Target, a DUF4252 domain-containing protein from Bacteroidota: MRLVSVIILIGFFATSQGQLYVLKDHRPDSNEHYQQLFDSLPEMCDSFYITFLKKDLGGMKKFVPQVKYLRATFDTMSIEYREDQVIYRQQMILRNLQKDYRKILKNSEKSKLKLKRIERGKTQYNFGKDDDNNRYCYVTVNCKRRKHQYELKYLAILLNGSWFVGDELNFKEIVK

Starting design, a 63-residue minibinder: MSEALNELAAEFYSAIGGRREVRERALEYLKAHPELKEELIEFAKKQFDKKELEAVKEIIASQ

Structure prediction before any mutation:
């Protein structure tokens, strides 16, 4: 699962620290000025759904953990902290989220599905905790357009009192 | 049906160890759905650990 993979990736990068880089043209994103913090999971999910429908690729940034929140996972893993590793991890979360979203947008064009026309249905929450006692939730939003059923899925993570989208963004038609 | 319970559970899960405003929001949602109180407790017994379950009960009792 990708939350376990996020924690494993942090440990894996620290183990392989000669391979961890911060690219010169990928400046650290200090998004504290623009950050909307979500202390309620349903409020975060509502905001994320609106962004998802708008095809707002840049808007995905609002849901990625800030560096200061992500830093706590390094401390609990008993790994010597390096600021560039935390920044790189944040950039990887954003890059993966946007990559998943681009794939969804491309597939919706191929299937001629207009995302803004999707009707939101029920949201299901599957709660859990990782090995470092960080709370997470696999979120599933049931959606429909005419006679077609879809699921919007993603992993939400709670870091230091705020909810973020961490990974595993997926949108697929449910056949049955 | 289970949608209201899922939303209630998510509000309470967010409220565990949370700020007063988050706890008040969870309690307001429960107040709007008082029939779900026992279902919330049963859900928390199955899905939350022991400390989290006790926190849910304490938040409910604080209203």
């Amino acid at each position: 699962m990708r939350l376990v993979s996020v924690i494993i990736l942090i440990g894996f990068f620290a183990t392989s620290q000669g391979q961890l880089y911060v690219l010169k043209d990928h400046r650290p994103d200090s998004n504290e000025h623009y950050q909307q913090l979500f202390d309620s999971l349903p409020e975060m999910c509502d905001s994320f759904y609106i962004t998802f429908l708008k095809k707002d690729l840049g808007g995905m940034k609002k849901f990625v953990p800030q560096v200061k929140y992500l830093r706590a996972t390094f401390d609990t893993m008993s790994i010597e902290y390096r600021e560039d590793q935390v920044i790189y991890r944040q950039q990887m979360i954003l890059r993966n989220l946007q990559k998943d979203y681009r794939k969804i947008l491309k597939n919706s064009e191929k299937s001629k599905l207009k995302l803004k026309r999707i009707e939101r249905g029920k949201t299901q929450y599957n709660f859990g905790k990782d090995d470092d006692n960080n709370r997470y939730c696999y979120v599933t939003v049931n959606c429909k357009r005419r006679k077609h059923q879809y699921e919007l899925k993603y992993l939400a993570i709670l870091l230091n009192g705020s909810w973020f989208v961490g990974d595993e963004l997926n949108f697929k038609e449910i056949v049955k | 049906m289970s949608e209201a319970l899922n939303e209630l559970a998510a509000e309470f899960y967010s409220a565990i160890g949370g700020r007063r405003e988050v706890r008040e929001r969870a309690l307001e949602y429960l107040k709007a759905h008082p029939e779900l109180k026992e279902e919330l407790i049963e859900f928390a017994k199955k899905q939350f650990d022991k400390k989290e379950l006790e926190a849910v009960k304490e938040i409910i009792a604080s209203q």

The site on the target runs from Asp39 to Glu43 and across strands bearing Lys122, Tyr125, Phe127, Lys129, Arg135 and Trp163. The binder lays its first helix over Pro42 and the aromatic residues. Its second helix faces acidic Asp39 and Glu43, while its Asp49 and Glu52 meet the target's Lys129. All structures and binding outcomes here are computed, and none has been tested by experiment.

## Trial 1: E52Y

E52Y makes the starting design a much poorer predicted binder. Glu52, in the binder's fourth helix, lies against the target's Lys129 and forms a salt bridge with it. Neutral tyrosine cannot supply that pairing, and the variant cannot be placed reliably on the target.

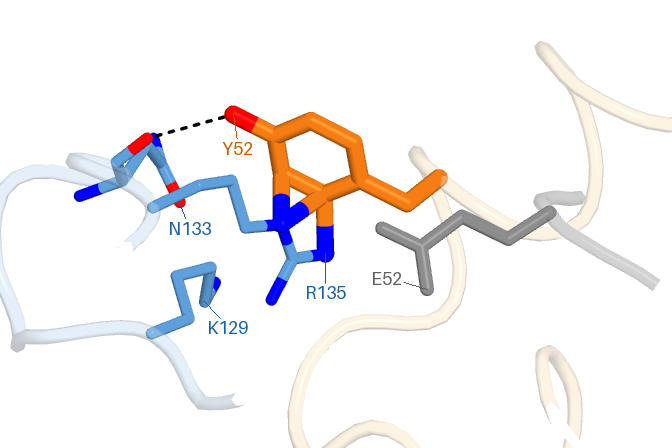
E52Y beside target Lys129 and Arg135, with the old side chain gray, the new one orange and target residues blue. Throughout, dashed lines are the polar contacts of just the one model drawn; the description keeps to bonds found in a majority of the models.

## Trial 2: E52R

With E52R, the design is a poorer predicted binder. Its placement is again uncertain, so any explanation is inferred: arginine removes the salt bridge and would bring positive charge toward the target's Lys129.

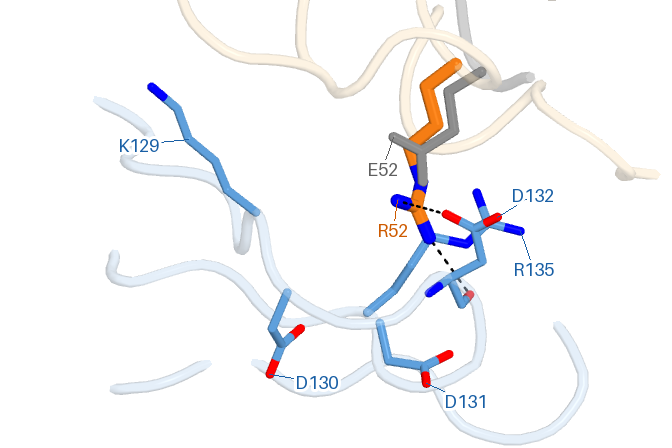
E52R with target Lys129, Asp130 and Arg135.

## Trial 3: A9L

A9L gives a poorer predicted binder. Ala9, in the first helix, rests against the target's Phe127. No dependable binding arrangement emerges with leucine, which may be too bulky for that gap.

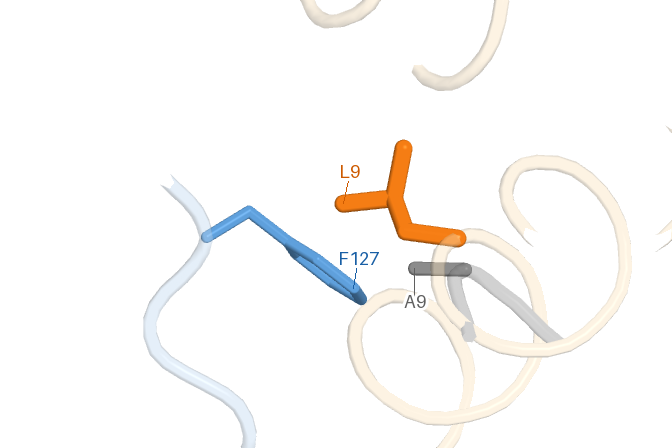
A9L with target Phe127.

## Trial 4: S14K

The S14K variant is a much poorer predicted binder. Ser14, in the first helix, hydrogen-bonds to the target's Trp163 and Leu41 backbone. Long, charged lysine probably cannot reproduce this close polar fit, and the modelled complex is unreliable.

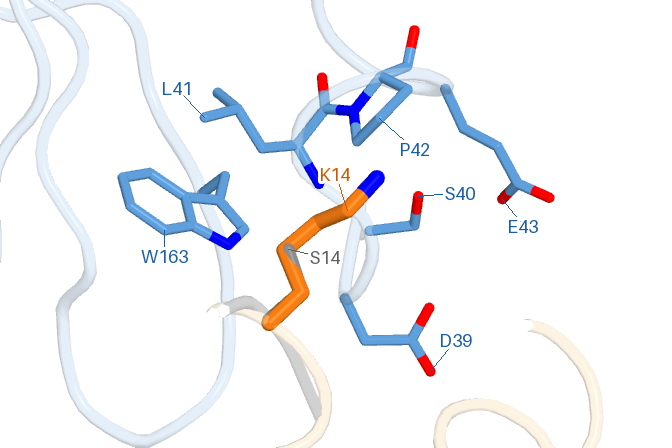
S14K laid onto the earlier design's pose, with target Leu41 and Trp163.

## Trial 5: S14F

S14F also yields a much poorer predicted binder, with no trustworthy placement. Phenylalanine adds bulk and lacks the hydroxyl that serine offers the target's Leu41 and Trp163. Together, these two trials suggest a spot suited to a small polar group.

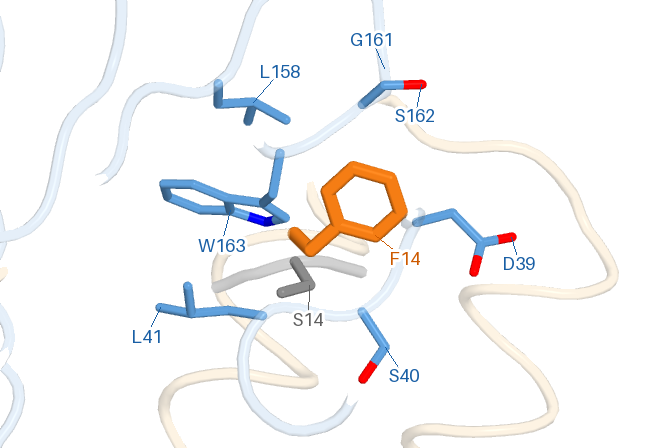
S14F with target Leu41, Leu158 and Trp163.

## Trial 6: A10G

A10G leaves predicted binding about the same. Ala10, in the first helix, nestles among the target's Pro42, Tyr125 and Phe127; glycine only grazes these and Leu41. The binder's Glu3 and Glu7 also lose hold of Lys122 and Tyr125, respectively, at no evident cost. Alanine stays.

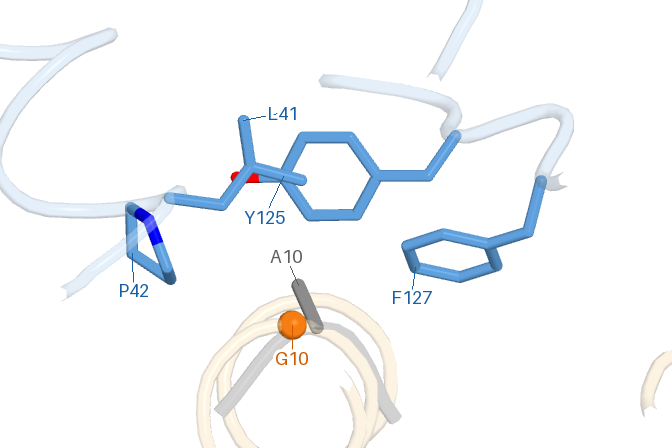
A10G with target Leu41, Pro42, Tyr125 and Phe127.

## Trial 7: A10L

A10L produces a much poorer predicted binder. Its position on the target is unresolved. Since glycine is tolerated, the likely problem is crowding where the helix closely approaches the target's Pro42, Tyr125 and Phe127.

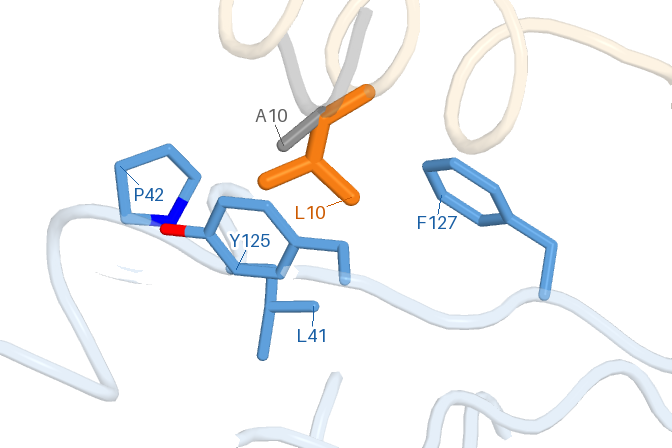
A10L with target Pro42, Tyr125 and Phe127.

## Trial 8: E11Y

E11Y makes a much better predicted binder and becomes the current lead. Glu11, in the first helix, touches the target's Pro42 and hydrogen-bonds to Ser40. Tyrosine keeps only the proline contact, but aromatic rings stack well against proline, which may explain the gain. The binder's Asn6 also gains contact with Gln124 and a hydrogen bond to the Tyr125 backbone, while its Glu7 no longer rests against Tyr125.

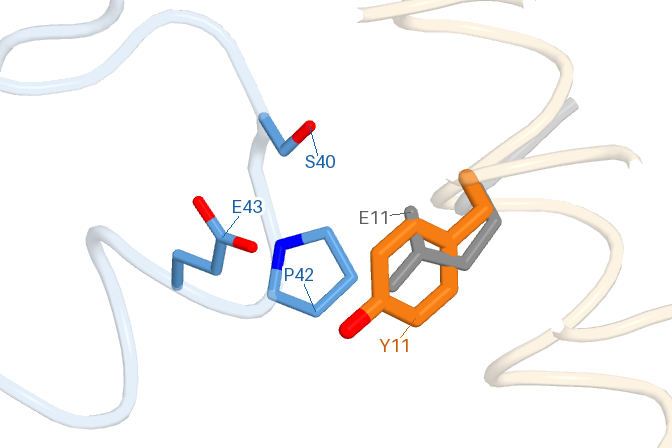
E11Y with target Ser40, Pro42 and Glu43.

## Trial 9: R25K

Adding R25K gives a better predicted binder, and the substitution is carried forward. From the second helix, arginine and lysine both form salt bridges with the target's Asp39 and Glu43 and lie along Glu43. The unchanged contacts do not explain the improvement.

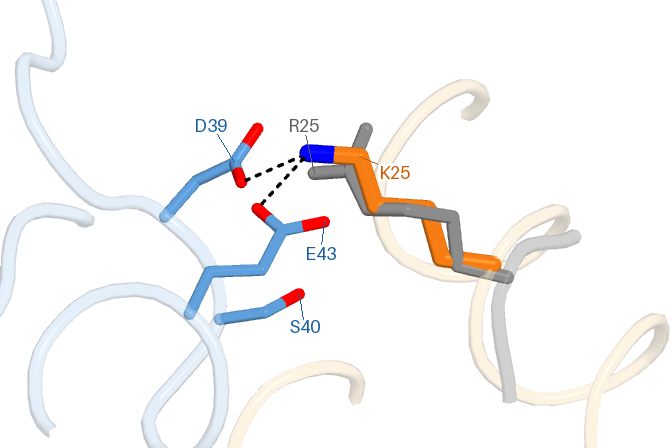
R25K with target Asp39 and Glu43.

## Trial 10: E7N

The E7N variant is a better predicted binder and takes over as the current lead. In this first-helix position, asparagine keeps glutamate's hydrogen bond to the target's Tyr125 but gives up its contact with Pro42. The binder's Glu3 gains a hydrogen bond to the Thr123 backbone, and Ala10 reaches Leu41. The shorter, neutral side chain may let the helix settle more closely.

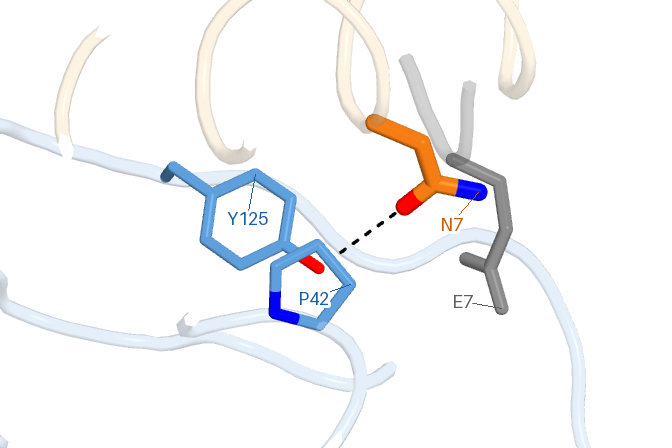
E7N with target Pro42 and Tyr125.

## Trial 11: Y13L

Y13L is a much poorer predicted binder than the current lead. Tyr13, in the first helix, sits against the target's Phe127, Arg135 and Trp163, hydrogen-bonding to the Gly128 backbone and, through its own backbone, to Arg135. Leucine keeps the packing but loses those bonds, and the binder's Glu3 and Asn7 lose theirs too. New salt bridges elsewhere do not compensate, suggesting that hydrophobic contact alone is insufficient.

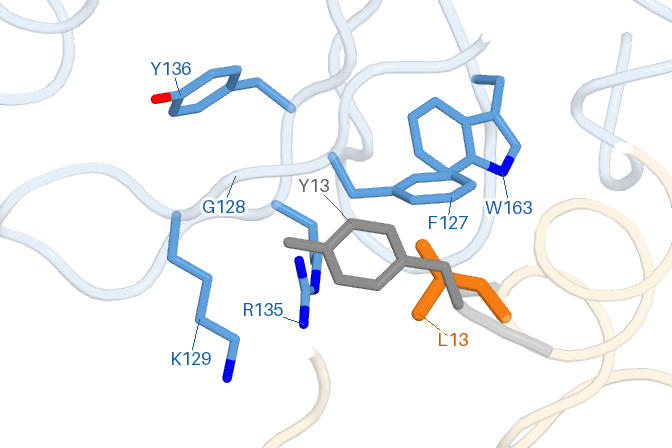
Y13L with target Phe127, Gly128, Arg135 and Trp163.

## Trial 12: E52D

Predicted binding is essentially unchanged by E52D, and the current lead keeps glutamate. Aspartate retains the salt bridge to the target's Lys129 and adds another to Arg135, while the binder's Tyr13 and Ile16 lose their backbone hydrogen bonds to Arg135. Set beside tyrosine and arginine, this suggests that negative charge matters more here than length.

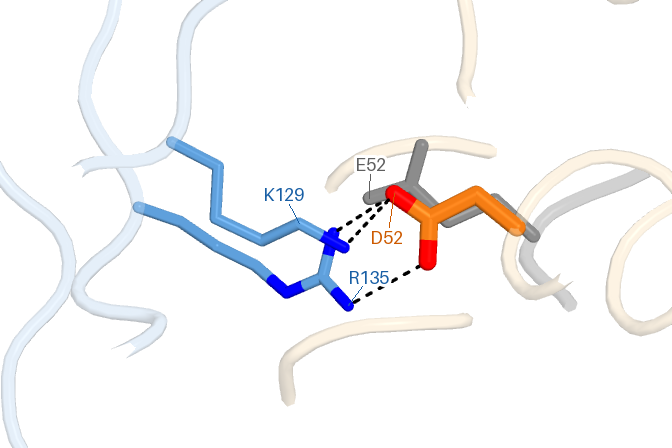
E52D with target Lys129 and Arg135.

## Trial 13: Y13Q

Y13Q results in a much poorer predicted binder. Of tyrosine's partners on the target, glutamine keeps only Phe127. The binder shifts, and its Glu3, Asn7 and Ala9 lose contacts. With leucine also faring badly, the position appears to need both ring and hydroxyl, although neither variant separates their contributions.

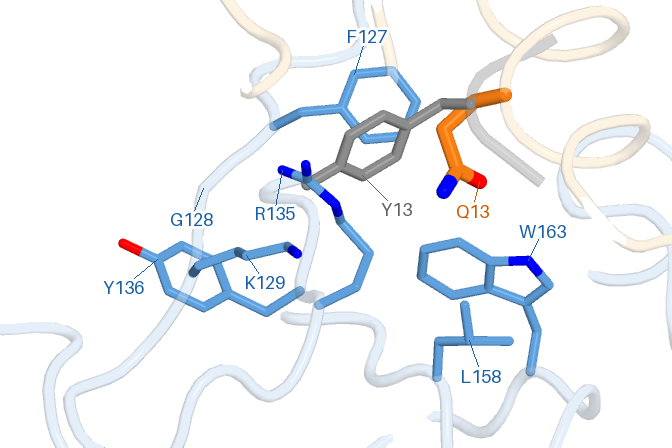
Y13Q with target Phe127, Gly128, Arg135 and Trp163.

## Trial 14: E3S

E3S is about as good a predicted binder as the current lead, and is not adopted. Near the start of the first helix, serine still touches the target's Lys122 but lacks glutamate's hydrogen bond to the Thr123 backbone. That bond seems dispensable.

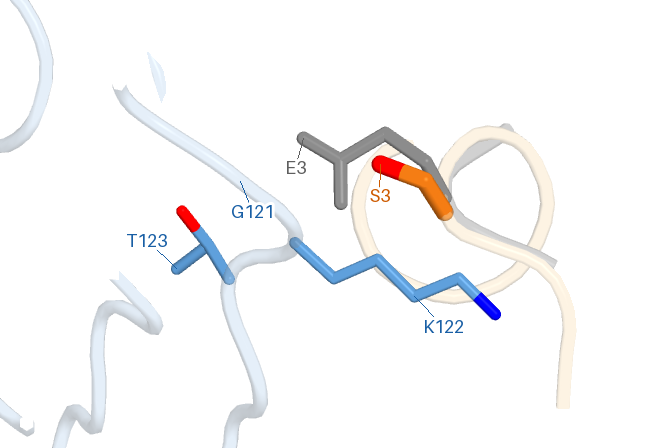
E3S with target Lys122 and Thr123.

## Trial 15: Y11M

With Y11M, the design becomes a much poorer predicted binder. In the current lead, Tyr11 covers the target's Ser40 and Pro42. Methionine reaches only Pro42, and the binder's Ser14 also stops resting against Ser40. A flexible chain seems a weak replacement for the broad, flat ring.

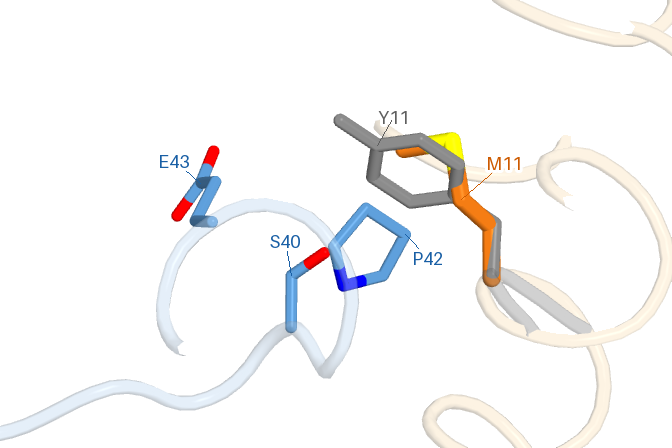
Y11M with target Ser40 and Pro42.

## Trial 16: F43Y

F43Y makes little difference to predicted binding, so phenylalanine stays. Either ring, projecting from the binder's third helix, meets the target's Phe127. The added hydroxyl finds no target partner, and the binder's Ala9 loses its Phe127 contact.

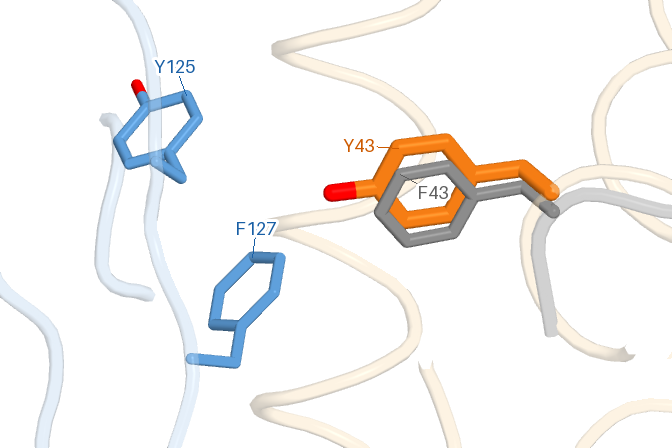
F43Y with target Tyr125 and Phe127.

## Trial 17: Y11D

The Y11D design is a much poorer predicted binder. It has no well-defined placement. Aspartate removes the ring covering the target's Ser40 and Pro42 and would put negative charge near Glu43. Glutamate, methionine and aspartate all trail tyrosine, consistent with an aromatic preference.

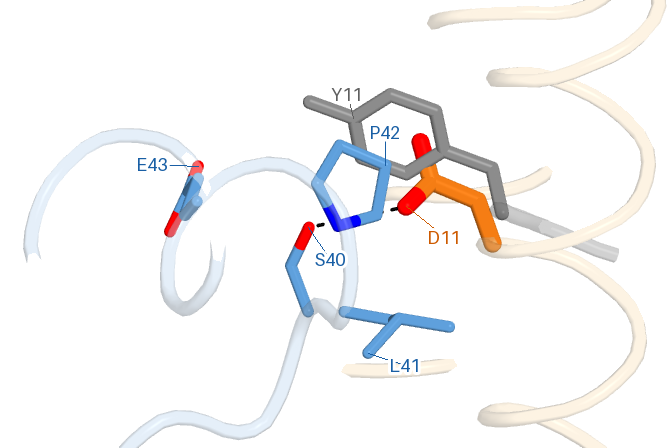
Y11D with target Ser40, Pro42 and Glu43.

## Trial 18: K25G

K25G leaves a much poorer predicted binder. Lysine's salt bridges to the target's Asp39 and Glu43 disappear, and glycine makes no lasting contact. The binder's Arg19 pairs with Asp39 instead, but Glu3, Asn7 and Ala10 lose interactions. The missing charge is a likely cause, and glycine may also loosen the helix.

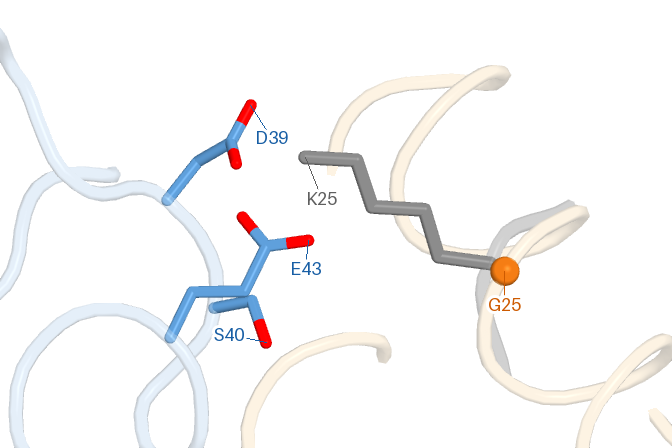
K25G with target Asp39 and Glu43.

## What the target wants

The best design combines E7N, E11Y and R25K. It is a much better predicted binder than the starting design, and its interface is modelled with confidence.

Final design: MSEALNNLAAYFYSAIGGRREVREKALEYLKAHPELKEELIEFAKKQFDKKELEAVKEIIASQ

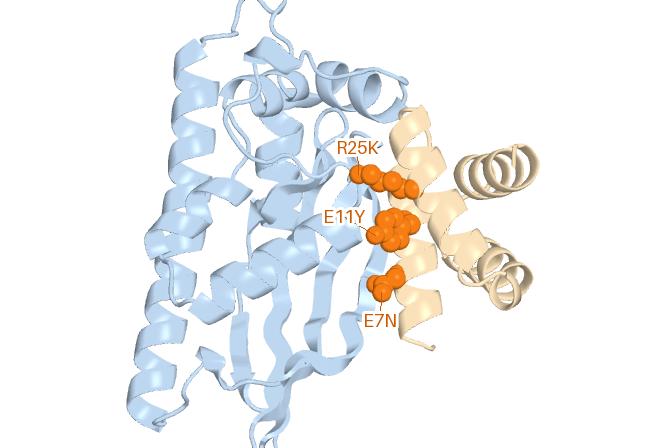
The final complex, with the target pale blue, the binder pale orange and the side chains changed by E7N, E11Y and R25K as orange spheres.

The predictions favor a closely seated first helix carrying tyrosines at binder positions 11 and 13. Tyr11 covers the target's Ser40 and Pro42, while Tyr13 lies against Phe127, Arg135 and Trp163 and bonds to the Gly128 backbone. Around them, small side chains fare best: alanine at 9, alanine or glycine at 10, and serine at 14. At 7, asparagine is preferred to glutamate opposite the target's Tyr125.

On the flanks, the predictions favor complementary charge: lysine at binder position 25 for the target's Asp39 and Glu43, and either acid at 52 for Lys129. Position 3 tolerates serine, and position 43 accepts phenylalanine or tyrosine. The changes to avoid are added bulk at 9, 10 or 14, non-aromatic replacements at 11 or 13, and loss or reversal of the charges at 25 and 52.